Student: The target is the flagellar assembly factor FliW from Bacillales: MNIETKYFGGQEIEEKEIFEFTGGVPGFLDEKEFILQPLADDSPFQVLQSVNNTDIAFVIAPLFFFTKEFDFSIPEAVVEQLGIEAEEDIVVYAIVTIKDPFSQSTVNLRAPILLNVKTYRGKQLVLDQGNYDIRYPIFLEQPAGRER

The starting minibinder is: MSEKEEDAEIIAELATSAAMREFGKDGDPEKKIEYAKKIARKYLKNKSEEFRERVFEFIEEYLLN

The two are predicted to dock like this:
């Protein structure tokens, strides 16, 4: 099937590539189907693109770069909803806000995106407990200075 | 610089930043390198050995200086 995507134009996709977000995501409750698009071949950044709305797409990166693996508990209802049976079923991402220069980009640690790569189900959690930064820098400043 | 080289640098910077947050600037460089490589391996397990070695070279460069 063909869809229009925000960053890569028209793309041919297979239905097996689609992640189902039952109940949508915060702010977009009617957006229930998303795909992953790599930003570049080996880039850790990907795009979570709505299948049904070209303009709804999120740049994401693996959460483990920014915090230790899950310093929060996944609610049992979410474990059941996503069909999580093992730790390797789940991949966790943070939404990236791209800045210019890129080195000033940030991630939102308060609202991780969970994807089950076996069941192709996803959910965005909003973490109400704790002090999670919504503009967490992707890089620390280097002593030698960074050009980009 | 190729897109592969640029991607390797980005991955190394992400991993090095994680190590710096864990151990601080006064932390043991060897422990920071080991930690950064551990983080990077989570992403690199399905990548070529050549690409993984390039990322590790950048990690060592960033944390030994």
């Amino acid at each position: 099937m063909n869809i229009e995507t925000k960053y890569f134009g028209g793309q041919e996709i297979e239905e097996k590539e689609i992640f189902e977000f039952t109940g949508g995501v915060p702010g977009f409750l009617d957006e229930k189907e998303f795909i992953l698009q790599p930003l570049a071949d080996d880039s850790p950044f990907q795009v979570l693109q709505s299948v049904n709305n070209t303009d709804i797409a999120f740049v994401i990166a693996p959460l483990f770069f920014f915090t230790k693996e899950f310093d929060f508990s996944i609610p049992e209802a979410v474990v059941e909803q996503l069909g999580i049976e093992a730790e390797e079923d789940i991949v966790v991402y943070a939404i990236v806000t791209i800045k210019d220069p890129f080195s000033q980009s940030t991630v939102n640690l308060r609202a991780p995106i969970l994807l089950n790569v076996k069941t192709y189900r996803g959910k965005q959690l909003v973490l109400d407990q704790g002090n999670y930064d919504i503009r967490y820098p992707i890089f620390l400043e280097q002593p030698a200075g960074r050009e980009r | 610089m190729s897109e592969k080289e640029e991607d390797a640098e980005i991955i190394a910077e992400l991993a090095t930043s994680a190590a710096m947050r864990e151990f601080g600037k006064d932390g043991d460089p060897e422990k920071k390198i080991e930690y950064a490589k551990k983080i990077a391996r989570k992403y690199l397990k399905n990548k070529s050995e050549e690409f993984r070695e390039r990322v590790f070279e950048f990690i060592e460069e960033y944390l030994l200086n």

Tutor: Every structure and outcome we discuss is a computational prediction, not an assay result.

Student: What does A15S/A18K do to the binder?

Tutor: It is predicted to destabilize the complex severely. Both alanines sit in the binder's first helix, grazing the target's Phe65, and the mutant has no reliable pose. A long, charged lysine may fit poorly beside that aromatic ring, but this pair cannot separate the two mutations. The starting design remains the parent.

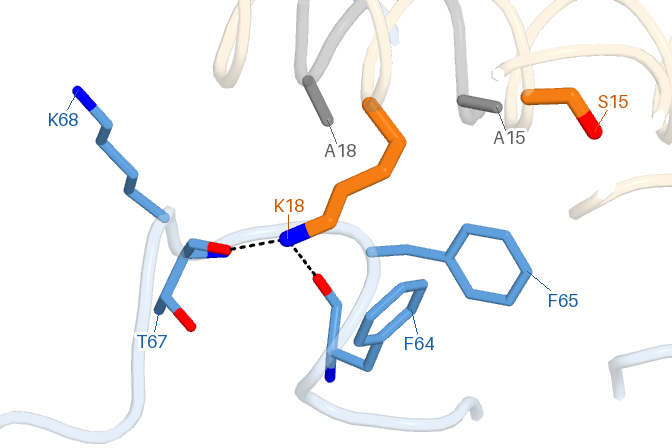
A15S/A18K near the target's Phe64, Phe65, Thr67 and Lys68, with old side chains gray, new ones orange and target residues blue. Each close-up shows one of several predicted models, with close polar atoms joined by dashes; the text follows the consensus of the predictions, so the two can differ.

Student: What about K4I?

Tutor: This is predicted to destabilize the complex, so it is dropped. Lysine and isoleucine both only brush the target's Asp42, though isoleucine gives up a positive charge near that acid. Elsewhere, the binder's Asp7 loses a hydrogen bond to the Asp42 backbone, and its Glu13 loses contact with the target's Arg146.

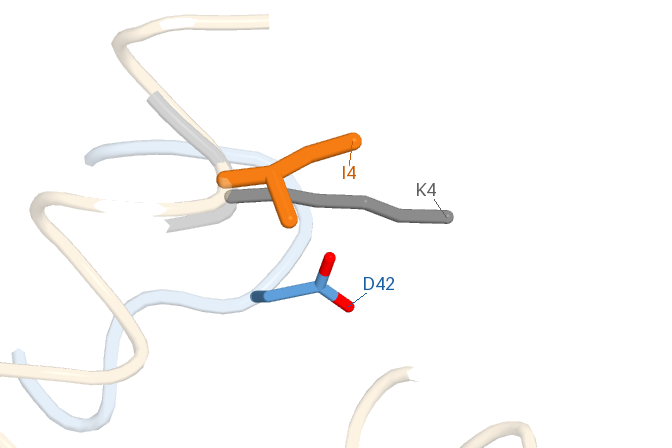
K4I beside the target's Asp42.

Student: And E13Q/M20Q, both in the first helix?

Tutor: The pair is predicted to stabilize the complex and becomes the parent. Gln13 still rests against the target's Phe139 but lacks glutamate's salt bridge to Arg146, while Gln20 meets the target's Leu140 as methionine did. The binder's Asp7 also loses its hydrogen bond to the Asp42 backbone. These contacts don't explain the gain, and neither mutation can claim it alone.

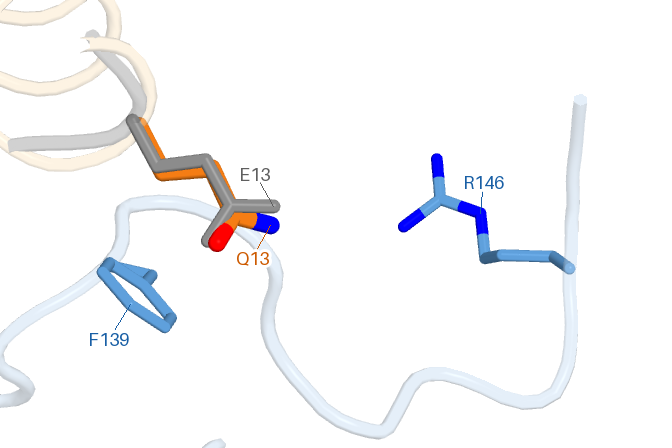
E13Q with the target's Phe139 and Arg146.

Student: How does K25R fare?

Tutor: Predicted stability is about the same, and the parent stays. Position 25 lies in the loop after the first helix, where neither side chain holds a steady contact with the target.

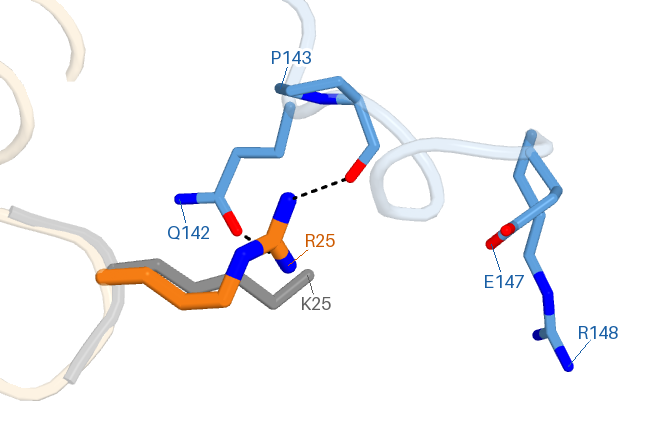
K25R near the target's Gln142, Pro143, Glu147 and Arg148.

Student: What happens with E3Y/A15W?

Tutor: Strong destabilization is predicted, and the mutant is discarded. In the parent, Glu3 skims the target's Ala40 and Ala15 skims its Phe65; afterward, no dependable pose emerges. Tryptophan may be too bulky for the space alanine occupies, although the tyrosine could contribute.

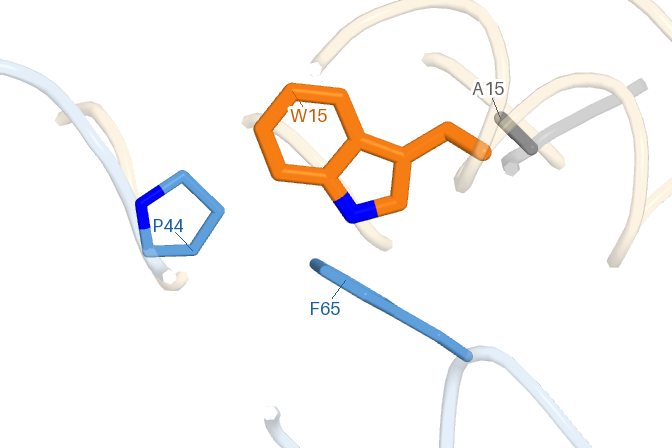
A15W beside the target's Pro44 and Phe65.

Student: And R21F/K47Y?

Tutor: These are predicted to destabilize the complex and are not kept. Arg21, in the first helix, lies against the target's Tyr136 and hydrogen-bonds to it and to the Pro137 backbone. Lys47, in a loop, bonds to the target's Asp41 backbone and forms a salt bridge with Asp42. The mutant adopts another pose, with Phe21 against the target's Tyr7, Leu39, Val47, Ala57 and Val59, and Tyr47 grazing its Gly27 and Leu29. The two basic residues plausibly help fix the original orientation.

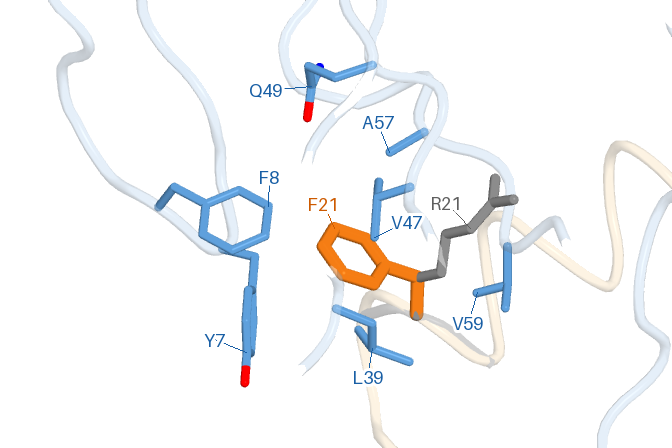
R21F among the target's Tyr7, Leu39, Val47, Ala57 and Val59, with the parent binder overlaid on the mutant's pose.

Student: What does D7S do?

Tutor: It is predicted to stabilize the complex, giving a new parent. Asp7, in the first helix, puts a negative charge next to the target's Asp42. Serine removes that charge, keeps touching Asp42 and hydrogen-bonds to the target's backbone at Asp41 and Ser43. A small, neutral hydroxyl apparently suits this acidic loop. That seems to outweigh the binder's Lys47 trading its Asp41 hydrogen bond for packing against Asp42, and its Glu3 approaching the like-charged Asp41.

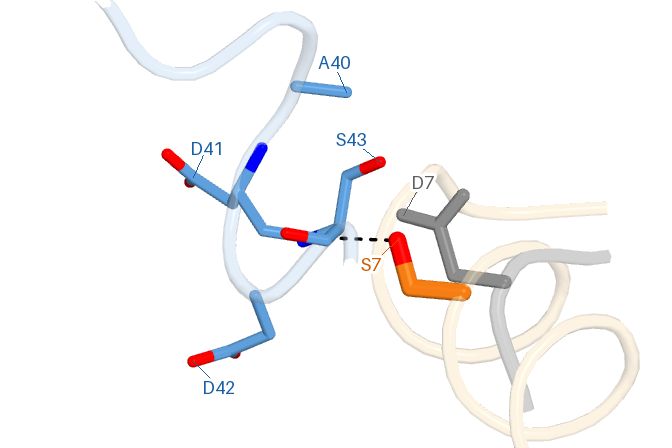
D7S with the target's Ala40, Asp41, Asp42 and Ser43.

Student: How about S17T/Y43H?

Tutor: The prediction hardly moves, so the parent stands. In the first helix, Thr17 keeps serine's contact with the target's Phe139 but loses the packing and backbone hydrogen bond at Leu140. In the second, His43 keeps tyrosine's hydrogen bonds to the target's Asp42 and Ser43 backbone, but packs only against Pro44, no longer reaching Phe64 or Phe65. The contacts don't show why these losses cost so little.

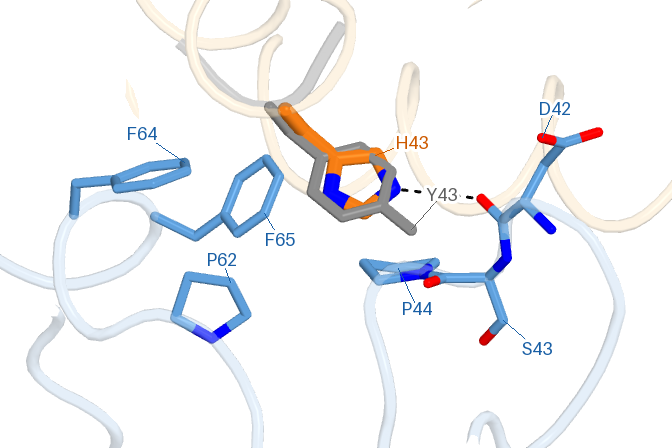
Y43H with the target's Asp42, Ser43, Pro44, Phe64 and Phe65.

Student: And K4R/K25E?

Tutor: No real change in stability is predicted, and neither is adopted. In this parent Lys4 forms a salt bridge with the target's Asp42, which arginine preserves. Given K4I, positive charge may be what counts here. Position 25 has no lasting target contact before or after.

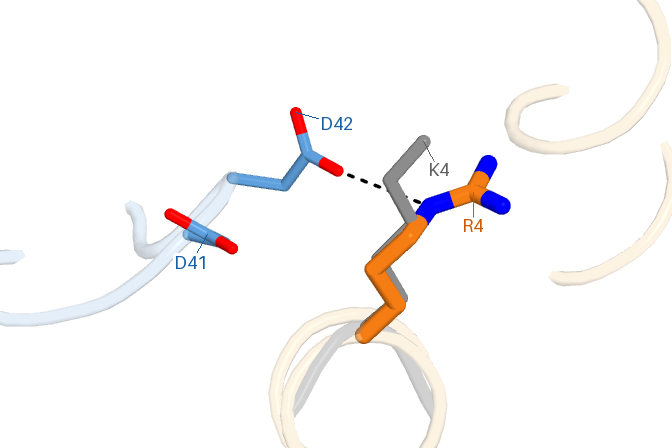
K4R near the target's Asp41 and Asp42.

Student: What does A15S do by itself?

Tutor: It is predicted to be neutral, and alanine stays. Serine brushes the target's Phe65 just as alanine does. This points to A18K, or the combination, as the trouble in the first mutant, although the parent has since changed.

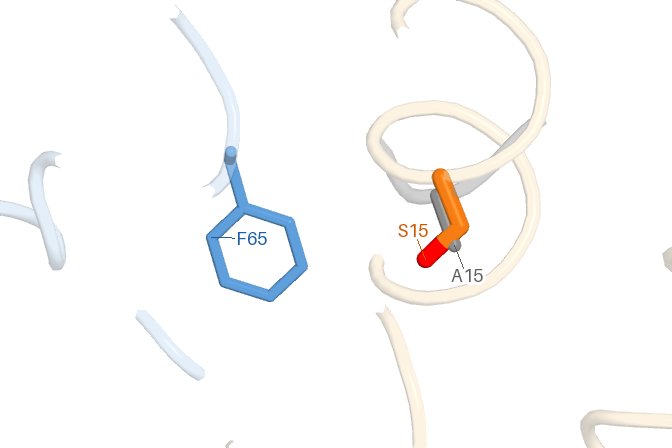
A15S beside the target's Phe65.

Student: What about I11T/S17T?

Tutor: Together they are predicted to stabilize the complex, and both enter the parent. Ile11, in the first helix, packs against the target's Pro44 and Phe65, whereas the smaller threonine only grazes them and Asp42. Thr17 touches the target's Phe139 and Leu140 without serine's backbone hydrogen bond. The binder's Leu14 gains the target's Phe45 and loses Ile138, while its Tyr43 stops packing against Asp42. The helix may settle more comfortably, but the contacts offer no clear explanation, and neither mutation is tested alone.

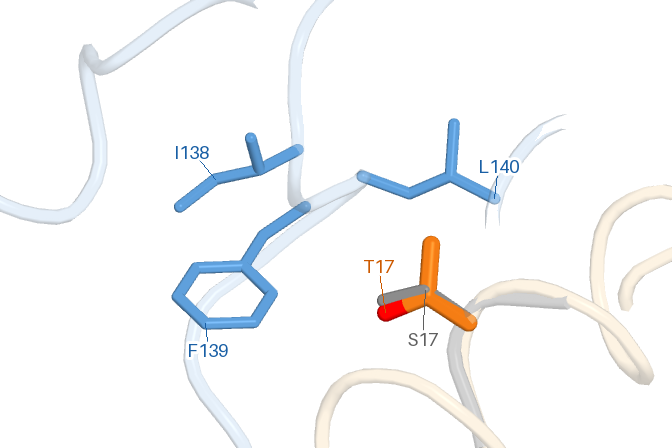
S17T with the target's Ile138, Phe139 and Leu140.

Student: How does K25R behave in this parent?

Tutor: Predicted stability is essentially unchanged, so lysine stays. Lys25 now has a salt bridge with the target's Glu141. Arginine instead leans on the target's Pro143, near the like-charged Arg146, which suggests the bridge is dispensable.

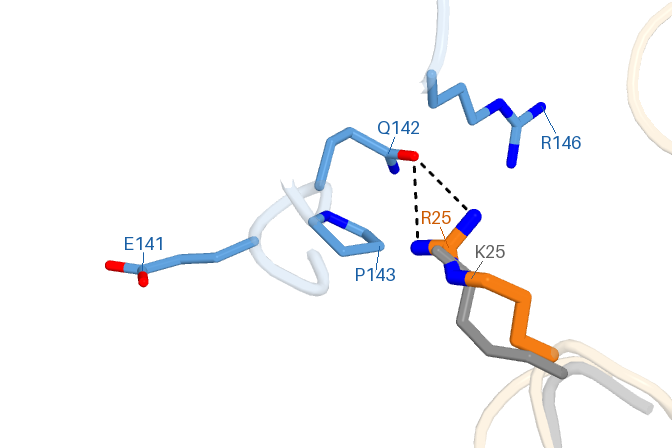
K25R with the target's Glu141, Pro143 and Arg146.

Student: And A15S in this background?

Tutor: Again the predicted effect is negligible, and it is not kept. Both small side chains make only glancing contact with the target's Phe65.

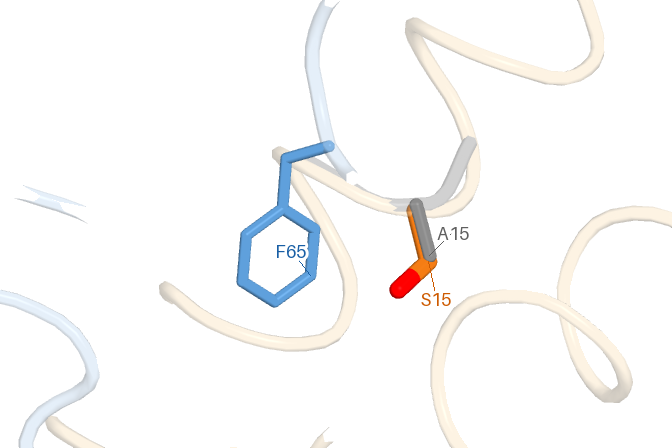
A15S next to the target's Phe65.

Student: What happens with Y43H/F56L?

Tutor: The complex is predicted to be about as stable as before, leaving the parent in place. His43 retains the target's Pro44 and the hydrogen bond to the Asp42 backbone, but loses the Ser43 bond and the packing against Phe64 and Phe65. Position 56, in the third helix, has no steady target contact either way. Histidine is thus tolerated with two different partner mutations.

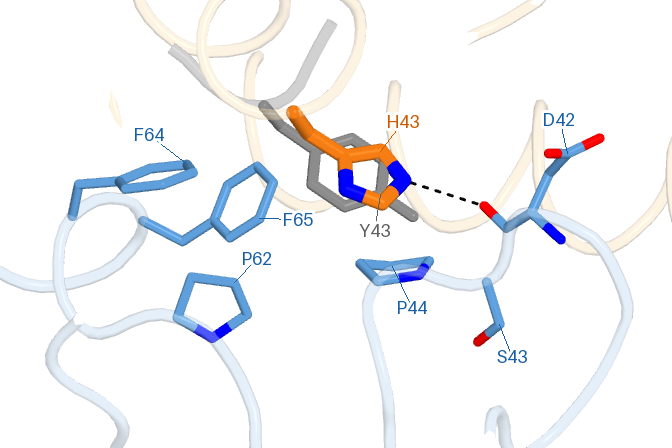
Y43H near the target's Asp42, Ser43, Pro44, Phe64 and Phe65.

Student: What does K25E do alone?

Tutor: It is predicted neither to stabilize nor to destabilize the complex appreciably, and is set aside. Reversing the charge removes the salt bridge to the target's Glu141 with nothing in its place, so that bridge probably contributes little.

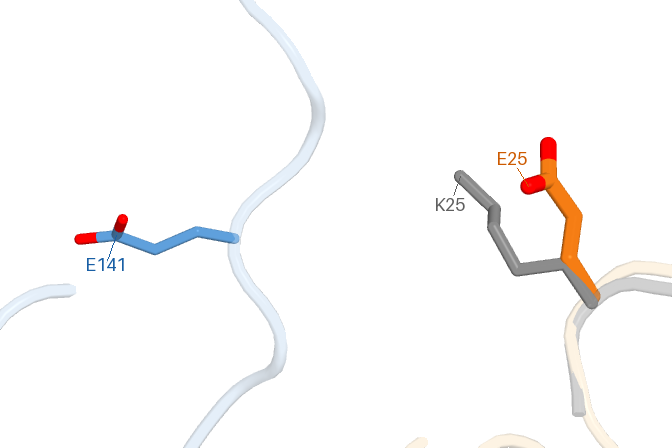
K25E near the target's Glu141.

Student: And F23Y/K25R?

Tutor: This pair is predicted to be neutral, and the parent is retained. Neither aromatic residue at position 23, in the first helix, steadily touches the target. Arg25 exchanges lysine's bridge to the target's Glu141 for a light touch on Pro143.

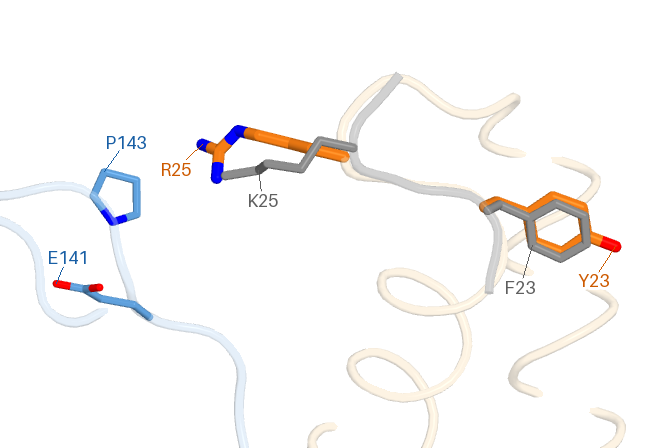
F23Y/K25R with the target's Glu141 and Pro143.

Student: What about Q13E/T17N?

Tutor: The pair is predicted to destabilize the complex and is dropped. Glu13 rests on the target's Phe139 like glutamine, without recovering the earlier salt bridge to Arg146. Asn17 keeps threonine's contacts with the target's Phe139 and Leu140 and adds a hydrogen bond to the Ile138 backbone. An unpaired charge or a more polar side chain may be costly against this hydrophobic patch, but their effects cannot be separated.

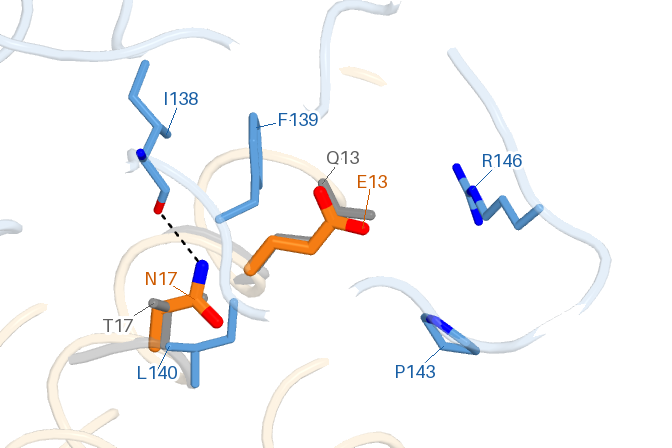
Q13E/T17N with the target's Ile138, Phe139, Leu140 and Arg146.

Student: Which design comes out best overall?

Tutor: The one carrying D7S/I11T/E13Q/S17T/M20Q, which is predicted to form a far more stable complex than the starting design, with a confidently modelled interface.

Its sequence is: MSEKEESAEITAQLATTAAQREFGKDGDPEKKIEYAKKIARKYLKNKSEEFRERVFEFIEEYLLN

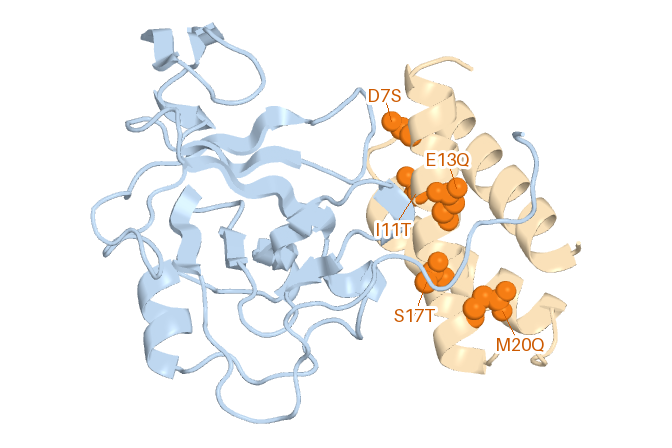
The final complex, with the target pale blue, the binder pale orange and side chains that differ from the start as orange spheres.

Student: So what does FliW want from a binder?

Tutor: The predictions favor a hydrophobic center bordered by well-matched polar groups. The binder's Ile10, Leu14 and Ile39 together cover the target's Pro44, Phe45, Phe65, Phe66 and Phe139, though none of the three is varied. Tyr43 adds packing and backbone hydrogen bonds, with histidine tolerated there.

At the target's acidic Asp41 and Asp42, the predictions favor a small, neutral hydrogen-bonding residue at binder position 7 and positive charges at 4 and probably 47. Near the target's Tyr136, Phe139 and Leu140, they favor the binder's Arg21, Gln13 and Thr17, which, like its Thr11 and Gln20, are judged only through paired mutations. The binder's Lys42 and Glu61 add untested salt bridges to the target's Glu69 and Arg146, while position 25 accepts either charge.

The predictions argue against an acid at binder position 7 and against replacing both Arg21 and Lys47 with aromatics. They also suggest, less firmly, avoiding large side chains at positions 15 and 18, beside the target's Phe65.